Interviewer: What is the target?

Designer: It is a bacterial SEFIR domain-containing protein, possibly just one domain of it. The binder is a 78-residue miniprotein.

Interviewer: The target sequence is: MNDKNNSNENPKLFISYSWSSPDHEEWVLNLAEELVAAGVNVILDKWDLKEGNDAYAFMEKMVTDPDINKVILICDKEYAEKADDRSGGVGTETQIISQEIYEEVDQNKFVGIVKERDEDGKAYLPTYYKSRIYIDLSDEEEYAKNFERLVRWIYDKPLHIKPPIGEKPYL

The starting binder is: MEKEKIARLKRRLERTFKLLKYILREVLSPEEFEKSVAEIKELMSKPTSVEEYEALNPILREFFAAALKLLQEREERR

Computed backbone of the complex, before any changes:
Amino acid sequence: MNDKNNSNENPKLFISYSWSSPDHEEWVLNLAEELVAAGVNVILDKWDLKEGNDAYAFMEKMVTDPDINKVILICDKEYAEKADDRSGGVGTETQIISQEIYEEVDQNKFVGIVKERDEDGKAYLPTYYKSRIYIDLSDEEEYAKNFERLVRWIYDKPLHIKPPIGEKPYL
Amino acid sequence: MEKEKIARLKRRLERTFKLLKYILREVLSPEEFEKSVAEIKELMSKPTSVEEYEALNPILREFFAAALKLLQEREERR
């Protein structure tokens, strides 16, 4: 009964990303290691996908797994293009994510991470995510600040919390 | 190539240091912050080989994890 318990204290996070280039994969791995240092229980294909297993089945399982608290979508050019190419597929990772985002106005499981912008400064984002607030990690000068925003989102501890309404004094 | 690997390791170390500085600024007094940053910069100036850079990276990550713990503890007391 209690075999899976311990994830309650460390949020379990899946990183969805494209194998766009060796440099991109290293960037994602470094981000994953930074999140582990922040106490996040990160699930990453390089750590958790065993040889011989189907990568697509793994990704689909992760985005549907109720034990996964949070999913970040590493949005570079290839990720956004592949997501849009696959949007019509039944049961694919993209279809599952888009359905959850479209069905839940106030969903709190998925966030887009902007890794790359085009030459006009426009973020690469899947179509299903374009109207949603994202976290921008594409700018090295803002990376540390936005990394903290990411960690706070993962822990559900936003930087700007409405203060509690004070108790009425007793006289 | 060793030169390229050193360059990548150095960039990785600098990124960890930027994260560490950002958090330390939140948890330390200005005087403590400047002292800590200077000490870490001195430590980062010493590596000259792949092995030395590789050894330093986990040390900085442990400093980063410790700094995040301090930040979390401060916010829980608010």

Where is the site?

Designer: It is a largely helical surface, formed mainly by target residues from Glu26 to Ala38 and from Glu140 to Arg152, where glutamates mingle with alanines and aromatic rings. Every structure and binding effect here is predicted by computation, and none is an experimental finding.

Interviewer: Each trial is compared with the baseline, the best design so far. The starting binder has no reliable placement on the target, so its contacts are unknown. Would you expect changing arginine 15 to tyrosine, in its first helix, to loosen its hold?

Designer: Yes, the predicted hold loosens. The variant has no dependable pose either. Losing a positive charge may be costly against an acidic surface, but no contacts confirm that.

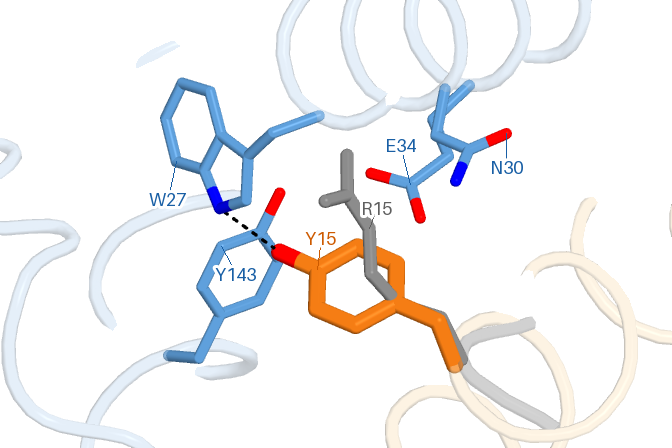
Arginine 15 to tyrosine near target Trp27, Asn30, Glu34 and Tyr143, with the old binder laid onto the new pose, the old side chain gray, the new one orange and target residues blue. These views use one predicted model apiece and draw its polar contacts as dashes; some don't hold up in repeat predictions, and the text doesn't count them.

Interviewer: Does changing leucine 19 to phenylalanine in the first helix, with glutamate 76 to lysine in the third, leave binding intact?

Designer: No, the pair impairs predicted binding. The placement stays uncertain, and this trial cannot separate the added bulk from the reversed charge.

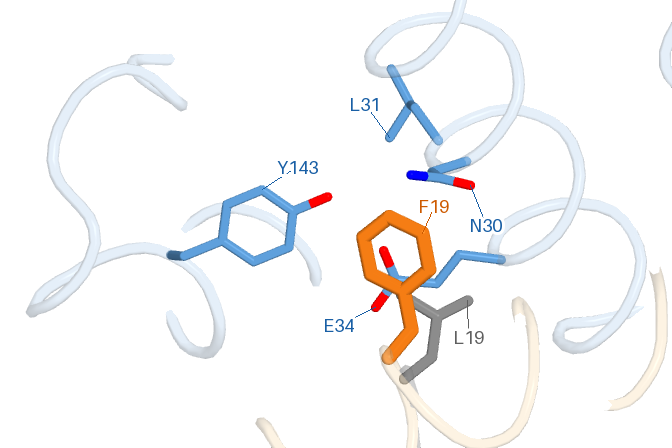
Leucine 19 to phenylalanine near target Asn30, Leu31, Glu34 and Tyr143, with the old binder laid onto the new pose.

Interviewer: Is lysine 10 to arginine, in the first helix, a gain or a loss?

Designer: Seemingly neither; the prediction is a wash. The charge is preserved, the pose remains unsettled, and the baseline stays.

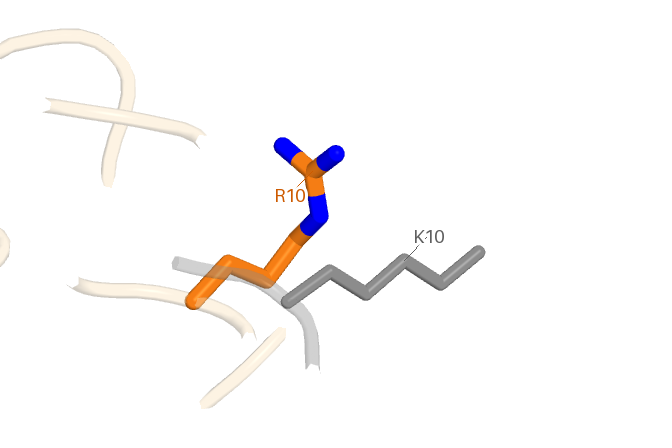
Lysine 10 to arginine, with no target residue close enough to be drawn.

Interviewer: In the third helix, is arginine 61 to tyrosine, together with phenylalanine 64 to asparagine, bad news for binding?

Designer: Yes, it is predicted to be bad news. One position gains a ring while the other loses one, and there are no trustworthy contacts to show which matters.

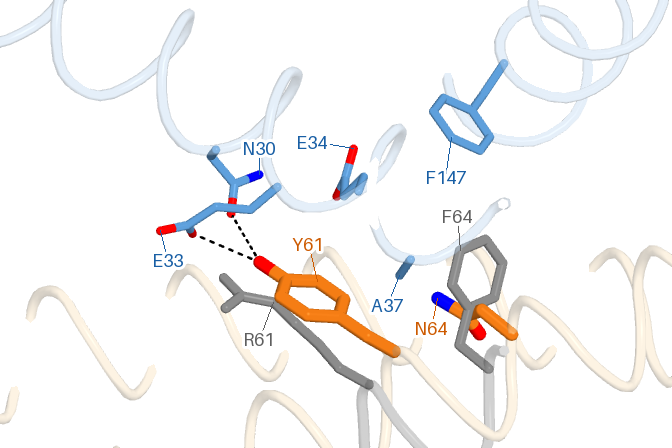
Arginine 61 to tyrosine and phenylalanine 64 to asparagine, near target Asn30, Glu33, Glu34, Ala37 and Phe147.

Interviewer: Assess leucine 19 to phenylalanine alone. Is it likely to gain or lose affinity?

Designer: It is expected to lose affinity. There is still no firm pose to explain why, but the ring is unfavorable even without the change at 76.

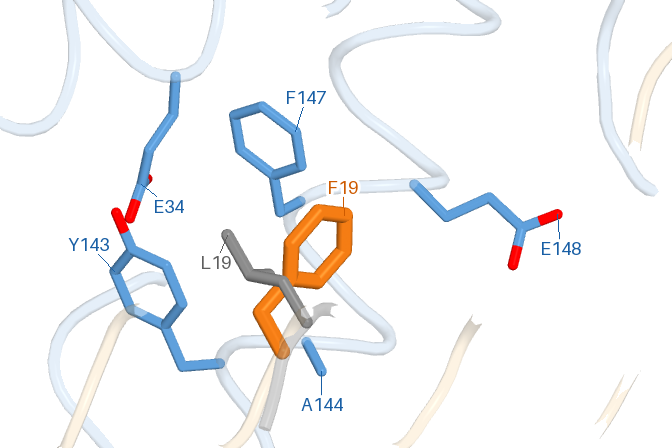
Leucine 19 to phenylalanine, near target Glu34, Tyr143, Ala144, Phe147 and Glu148.

Interviewer: Would you expect arginine 61 to tyrosine alone to loosen the hold?

Designer: No, the modelled hold tightens, and this becomes the baseline. The binder now has a credible pose, with Tyr61 lying against target Glu33, Glu34 and Ala37. Its ring probably covers the alanine and the glutamates' carbon stems better than a flexible arginine does. This also suggests that replacing binder Phe64 spoiled the earlier pair.

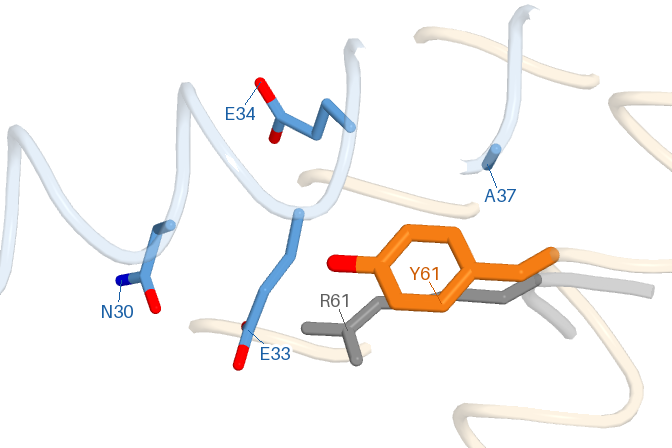
Arginine 61 to tyrosine, near target Asn30, Glu33, Glu34 and Ala37.

Interviewer: Binder Lys18, in the first helix, just grazes target Ala144. Does lysine 18 to arginine leave binding intact?

Designer: Yes, predicted binding is essentially untouched. Arginine rests against target Glu140 and forms a salt bridge with it, but an exposed charge pair may barely repay the cost of displacing water. The change is not kept.

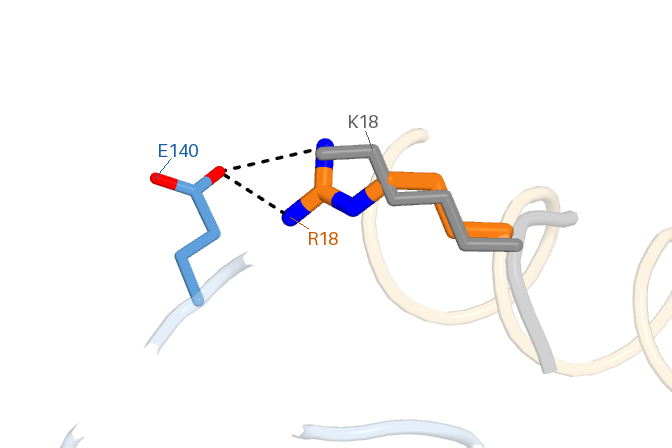
Lysine 18 to arginine, near target Glu140.

Interviewer: Binder Leu19 nestles against target Glu34, Tyr143, Ala144 and Phe147, while binder Glu75, in the third helix, forms a salt bridge with target Arg152. Is leucine 19 to proline with glutamate 75 to aspartate a gain or a loss?

Designer: Seemingly a large loss, and the predicted pose becomes unreliable. Proline tends to disrupt helices, and aspartate has a shorter reach than glutamate, so either could contribute.

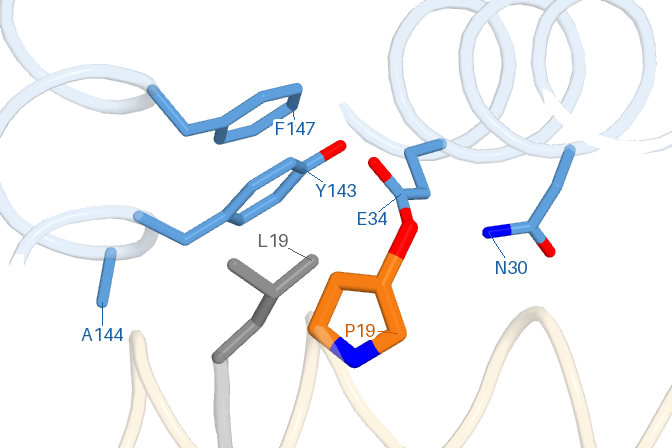
Leucine 19 to proline, near target Asn30, Glu34, Tyr143, Ala144 and Phe147.

Interviewer: Is leucine 19 to alanine, at that same patch, bad news?

Designer: Yes, very bad news for predicted binding, again with no settled pose. Alanine suits helices, so the likely problem is that its methyl group cannot fill the space leucine occupies beside the target's rings.

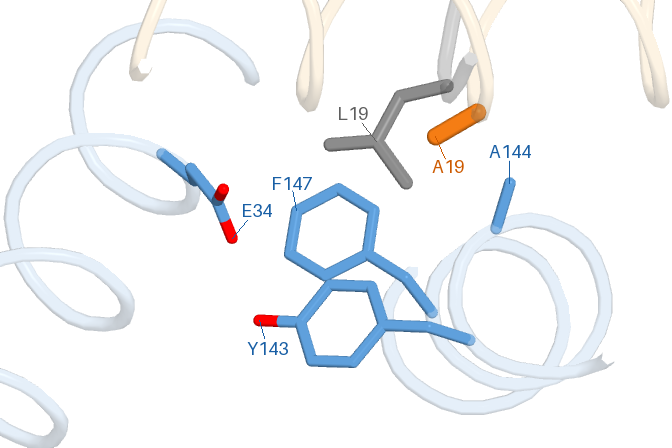
Leucine 19 to alanine, near target Glu34, Tyr143, Ala144 and Phe147.

Interviewer: Binder Tyr61 covers target Glu33, Glu34 and Ala37, and binder Arg78, at the chain's end, has no lasting contact. Assess tyrosine 61 to threonine with arginine 78 to tyrosine.

Designer: That variant is expected to lose affinity, and its placement becomes uncertain. Threonine is probably too small to replace the ring, though the change at 78 may share the blame.

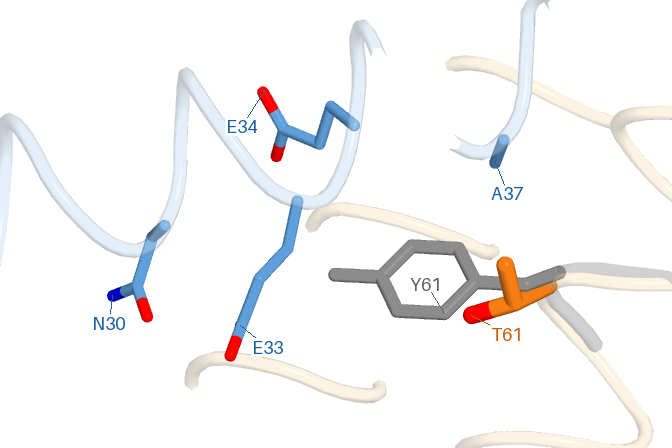
Tyrosine 61 to threonine near target Asn30, Glu33, Glu34 and Ala37, with the variant laid onto the earlier design's pose.

Interviewer: Binder Arg12, in the first helix, leans on target Asn30 and forms a salt bridge with Glu33. Would you expect arginine 12 to lysine to loosen the hold?

Designer: No, the predicted hold tightens greatly, giving a new baseline. Lysine keeps both interactions, and binder Tyr61 gains a hydrogen bond to target Glu33. Perhaps the slimmer side chain lets the two share that glutamate, though the contacts hardly explain so large an effect.

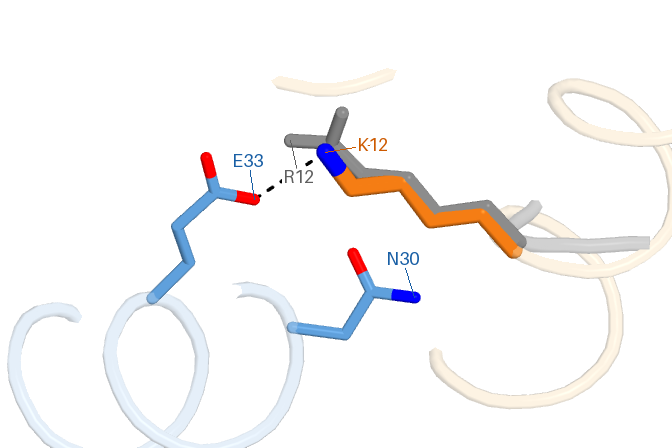
Arginine 12 to lysine, near target Asn30 and Glu33.

Interviewer: Binder Lys12 now holds those contacts, while binder Asn57, in the third helix, has no steady partner. Does lysine 12 to glutamine with asparagine 57 to tyrosine leave binding intact?

Designer: No, predicted binding is severely impaired, and the pose shifts. Gln12 touches and hydrogen-bonds to target Asn30, which Tyr57 only brushes, but the salt bridge is gone. New hydrogen bonds join binder Thr16 to target Glu34 and binder Tyr61 to target Asn30. Meanwhile, binder Leu19 leaves target Tyr143, and Tyr61 leaves target Ala37. The lost charge may have helped position the binder, although neither change is isolated.

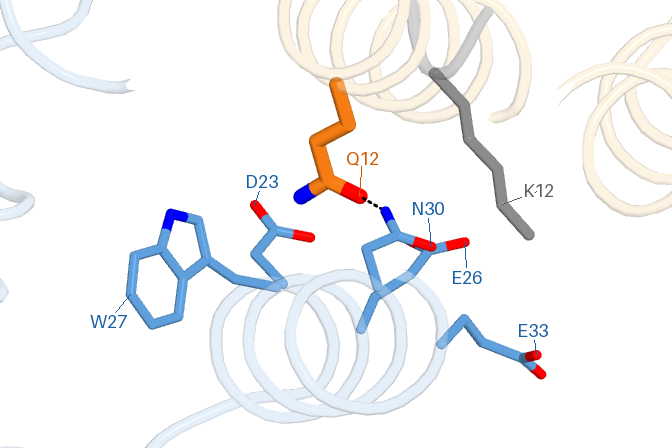
Lysine 12 to glutamine, near target Asp23, Glu26, Trp27, Asn30 and Glu33.

Interviewer: In this baseline, binder Leu19 still meets target Glu34, Tyr143, Ala144 and Phe147. Is leucine 19 to phenylalanine a gain or a loss here?

Designer: Seemingly a large loss, with no dependable pose in the prediction. Since alanine also fares badly, the patch appears to need leucine's size and shape rather than simply more hydrophobic surface.

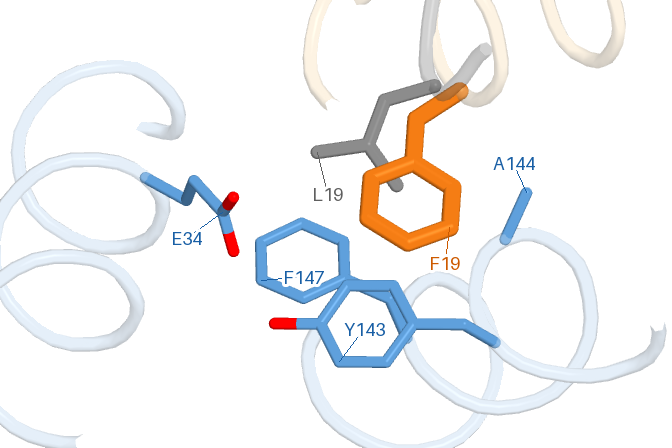
Leucine 19 to phenylalanine near target Glu34, Tyr143, Ala144 and Phe147, with the variant laid onto the earlier design's pose.

Interviewer: Binder Arg8, in the first helix, pairs with target Glu26, and binder Leu68, in the third, sits against target Ala38. Is arginine 8 to asparagine with leucine 68 to tryptophan bad news?

Designer: Yes, computed binding is worse. Asn8 makes no steady contact, whereas Trp68 keeps target Ala38 and reaches Glu148 and Val151. Binder Tyr22 also gains a hydrogen bond to target Glu148, and binder Phe64 meets target Ala37. The lost salt bridge may outweigh these additions, or tryptophan may fit awkwardly.

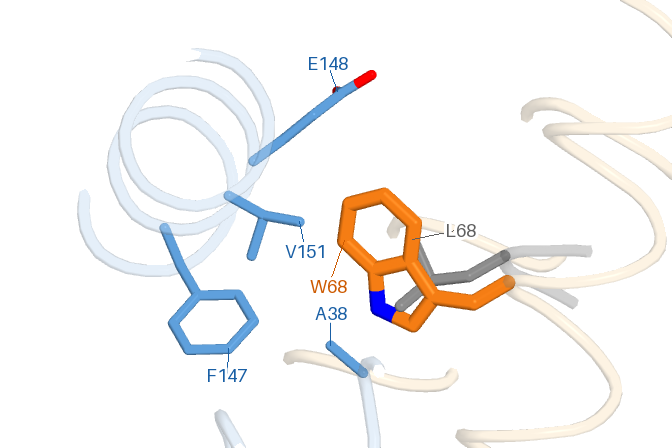
Leucine 68 to tryptophan, near target Ala38, Phe147, Glu148 and Val151.

Interviewer: The binder's own Glu26, in the first helix, lies near the like charge of target Glu148, and binder Ala65, in the third, skims target Ala37. Assess glutamate 26 to arginine with alanine 65 to valine.

Designer: It is expected to lose affinity. Arg26 forms a salt bridge with target Glu148 but approaches the positive target Arg152. Val65 presses against target Ala37. Binder Tyr22 gains a hydrogen bond to target Glu148, while binder Tyr61 loses its bond to target Glu33. One repulsion may simply replace another, or valine may nudge the third helix.

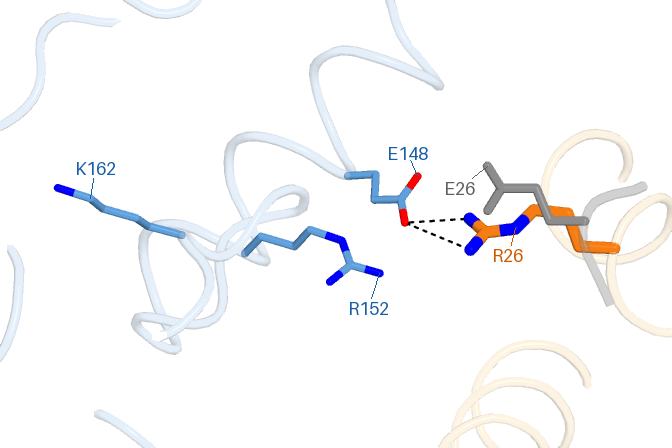
Glutamate 26 to arginine, near target Glu148, Arg152 and Lys162.

Interviewer: In the first helix, binder Arg11 has no steady contact, and binder Tyr22 lies across target Ala144, Lys145 and Glu148. Would you expect arginine 11 to lysine with tyrosine 22 to histidine to loosen the hold?

Designer: No, the predicted hold tightens, and both changes are kept. Lys11 still has no steady partner. His22 preserves the packing and adds a hydrogen bond to target Glu148. The smaller ring may fit better, but neither change is isolated, and tyrosine makes a bond to the same glutamate in variants that fare worse.

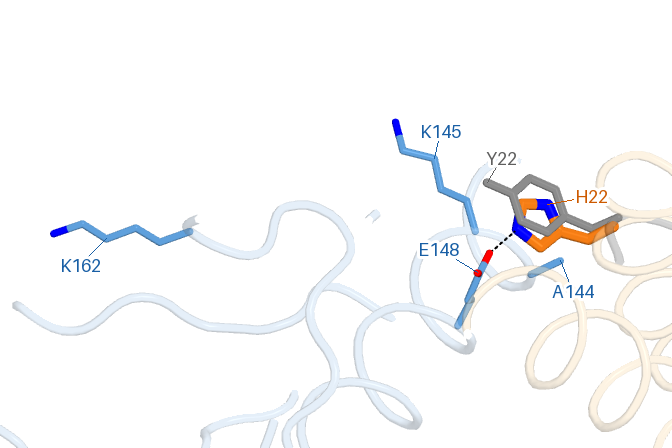
Tyrosine 22 to histidine, near target Ala144, Lys145, Glu148 and Lys162.

Interviewer: Which design is best overall?

Designer: That one, which carries arginine 61 to tyrosine, arginine 12 to lysine, arginine 11 to lysine and tyrosine 22 to histidine. Its predicted binding is far better than the start's, and its modelled interface is well defined. Its sequence is: MEKEKIARLKKKLERTFKLLKHILREVLSPEEFEKSVAEIKELMSKPTSVEEYEALNPILYEFFAAALKLLQEREERR

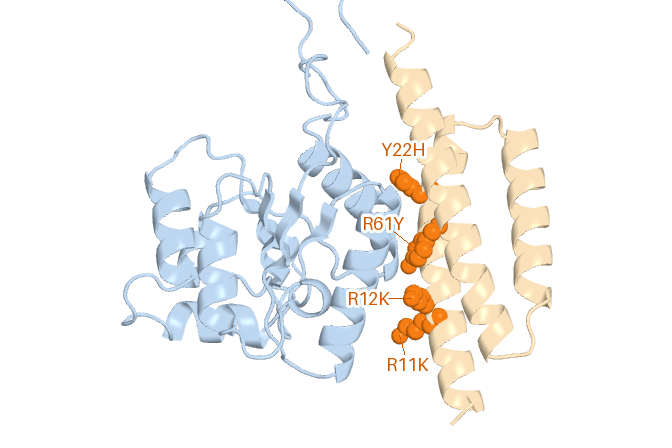
The final complex, with the target pale blue, the binder pale orange and side chains that differ from the start shown as orange spheres.

Interviewer: What does this target want from a binder?

Designer: The predictions favor closely fitted packing bordered by complementary charges. The clearest preferences are leucine at binder position 19, against target Tyr143 and Phe147, and tyrosine at 61, over target Glu33, Glu34 and Ala37. Tyr61's hydrogen bond to Glu33 is absent from the final model, so its packing looks like the steadier contribution. Binder Phe64 and Leu68 add hydrophobic contact with target Phe147 and Ala38, while binder His22 and Ile23 meet target Glu148.

For charge, the predictions favor lysine over arginine at 12, facing target Glu33. Binder Arg8, Arg15 and Glu75 pair with target Glu26, Glu34 and Arg152 respectively, though their individual worth is less certain.

The models argue against shrinking or enlarging Leu19, and more tentatively against removing the rings at 61 and 64 or the positive charges at 8, 12 and 15. Avoid judging a change by its new contacts alone, since extra salt bridges and hydrogen bonds here often bring no predicted gain.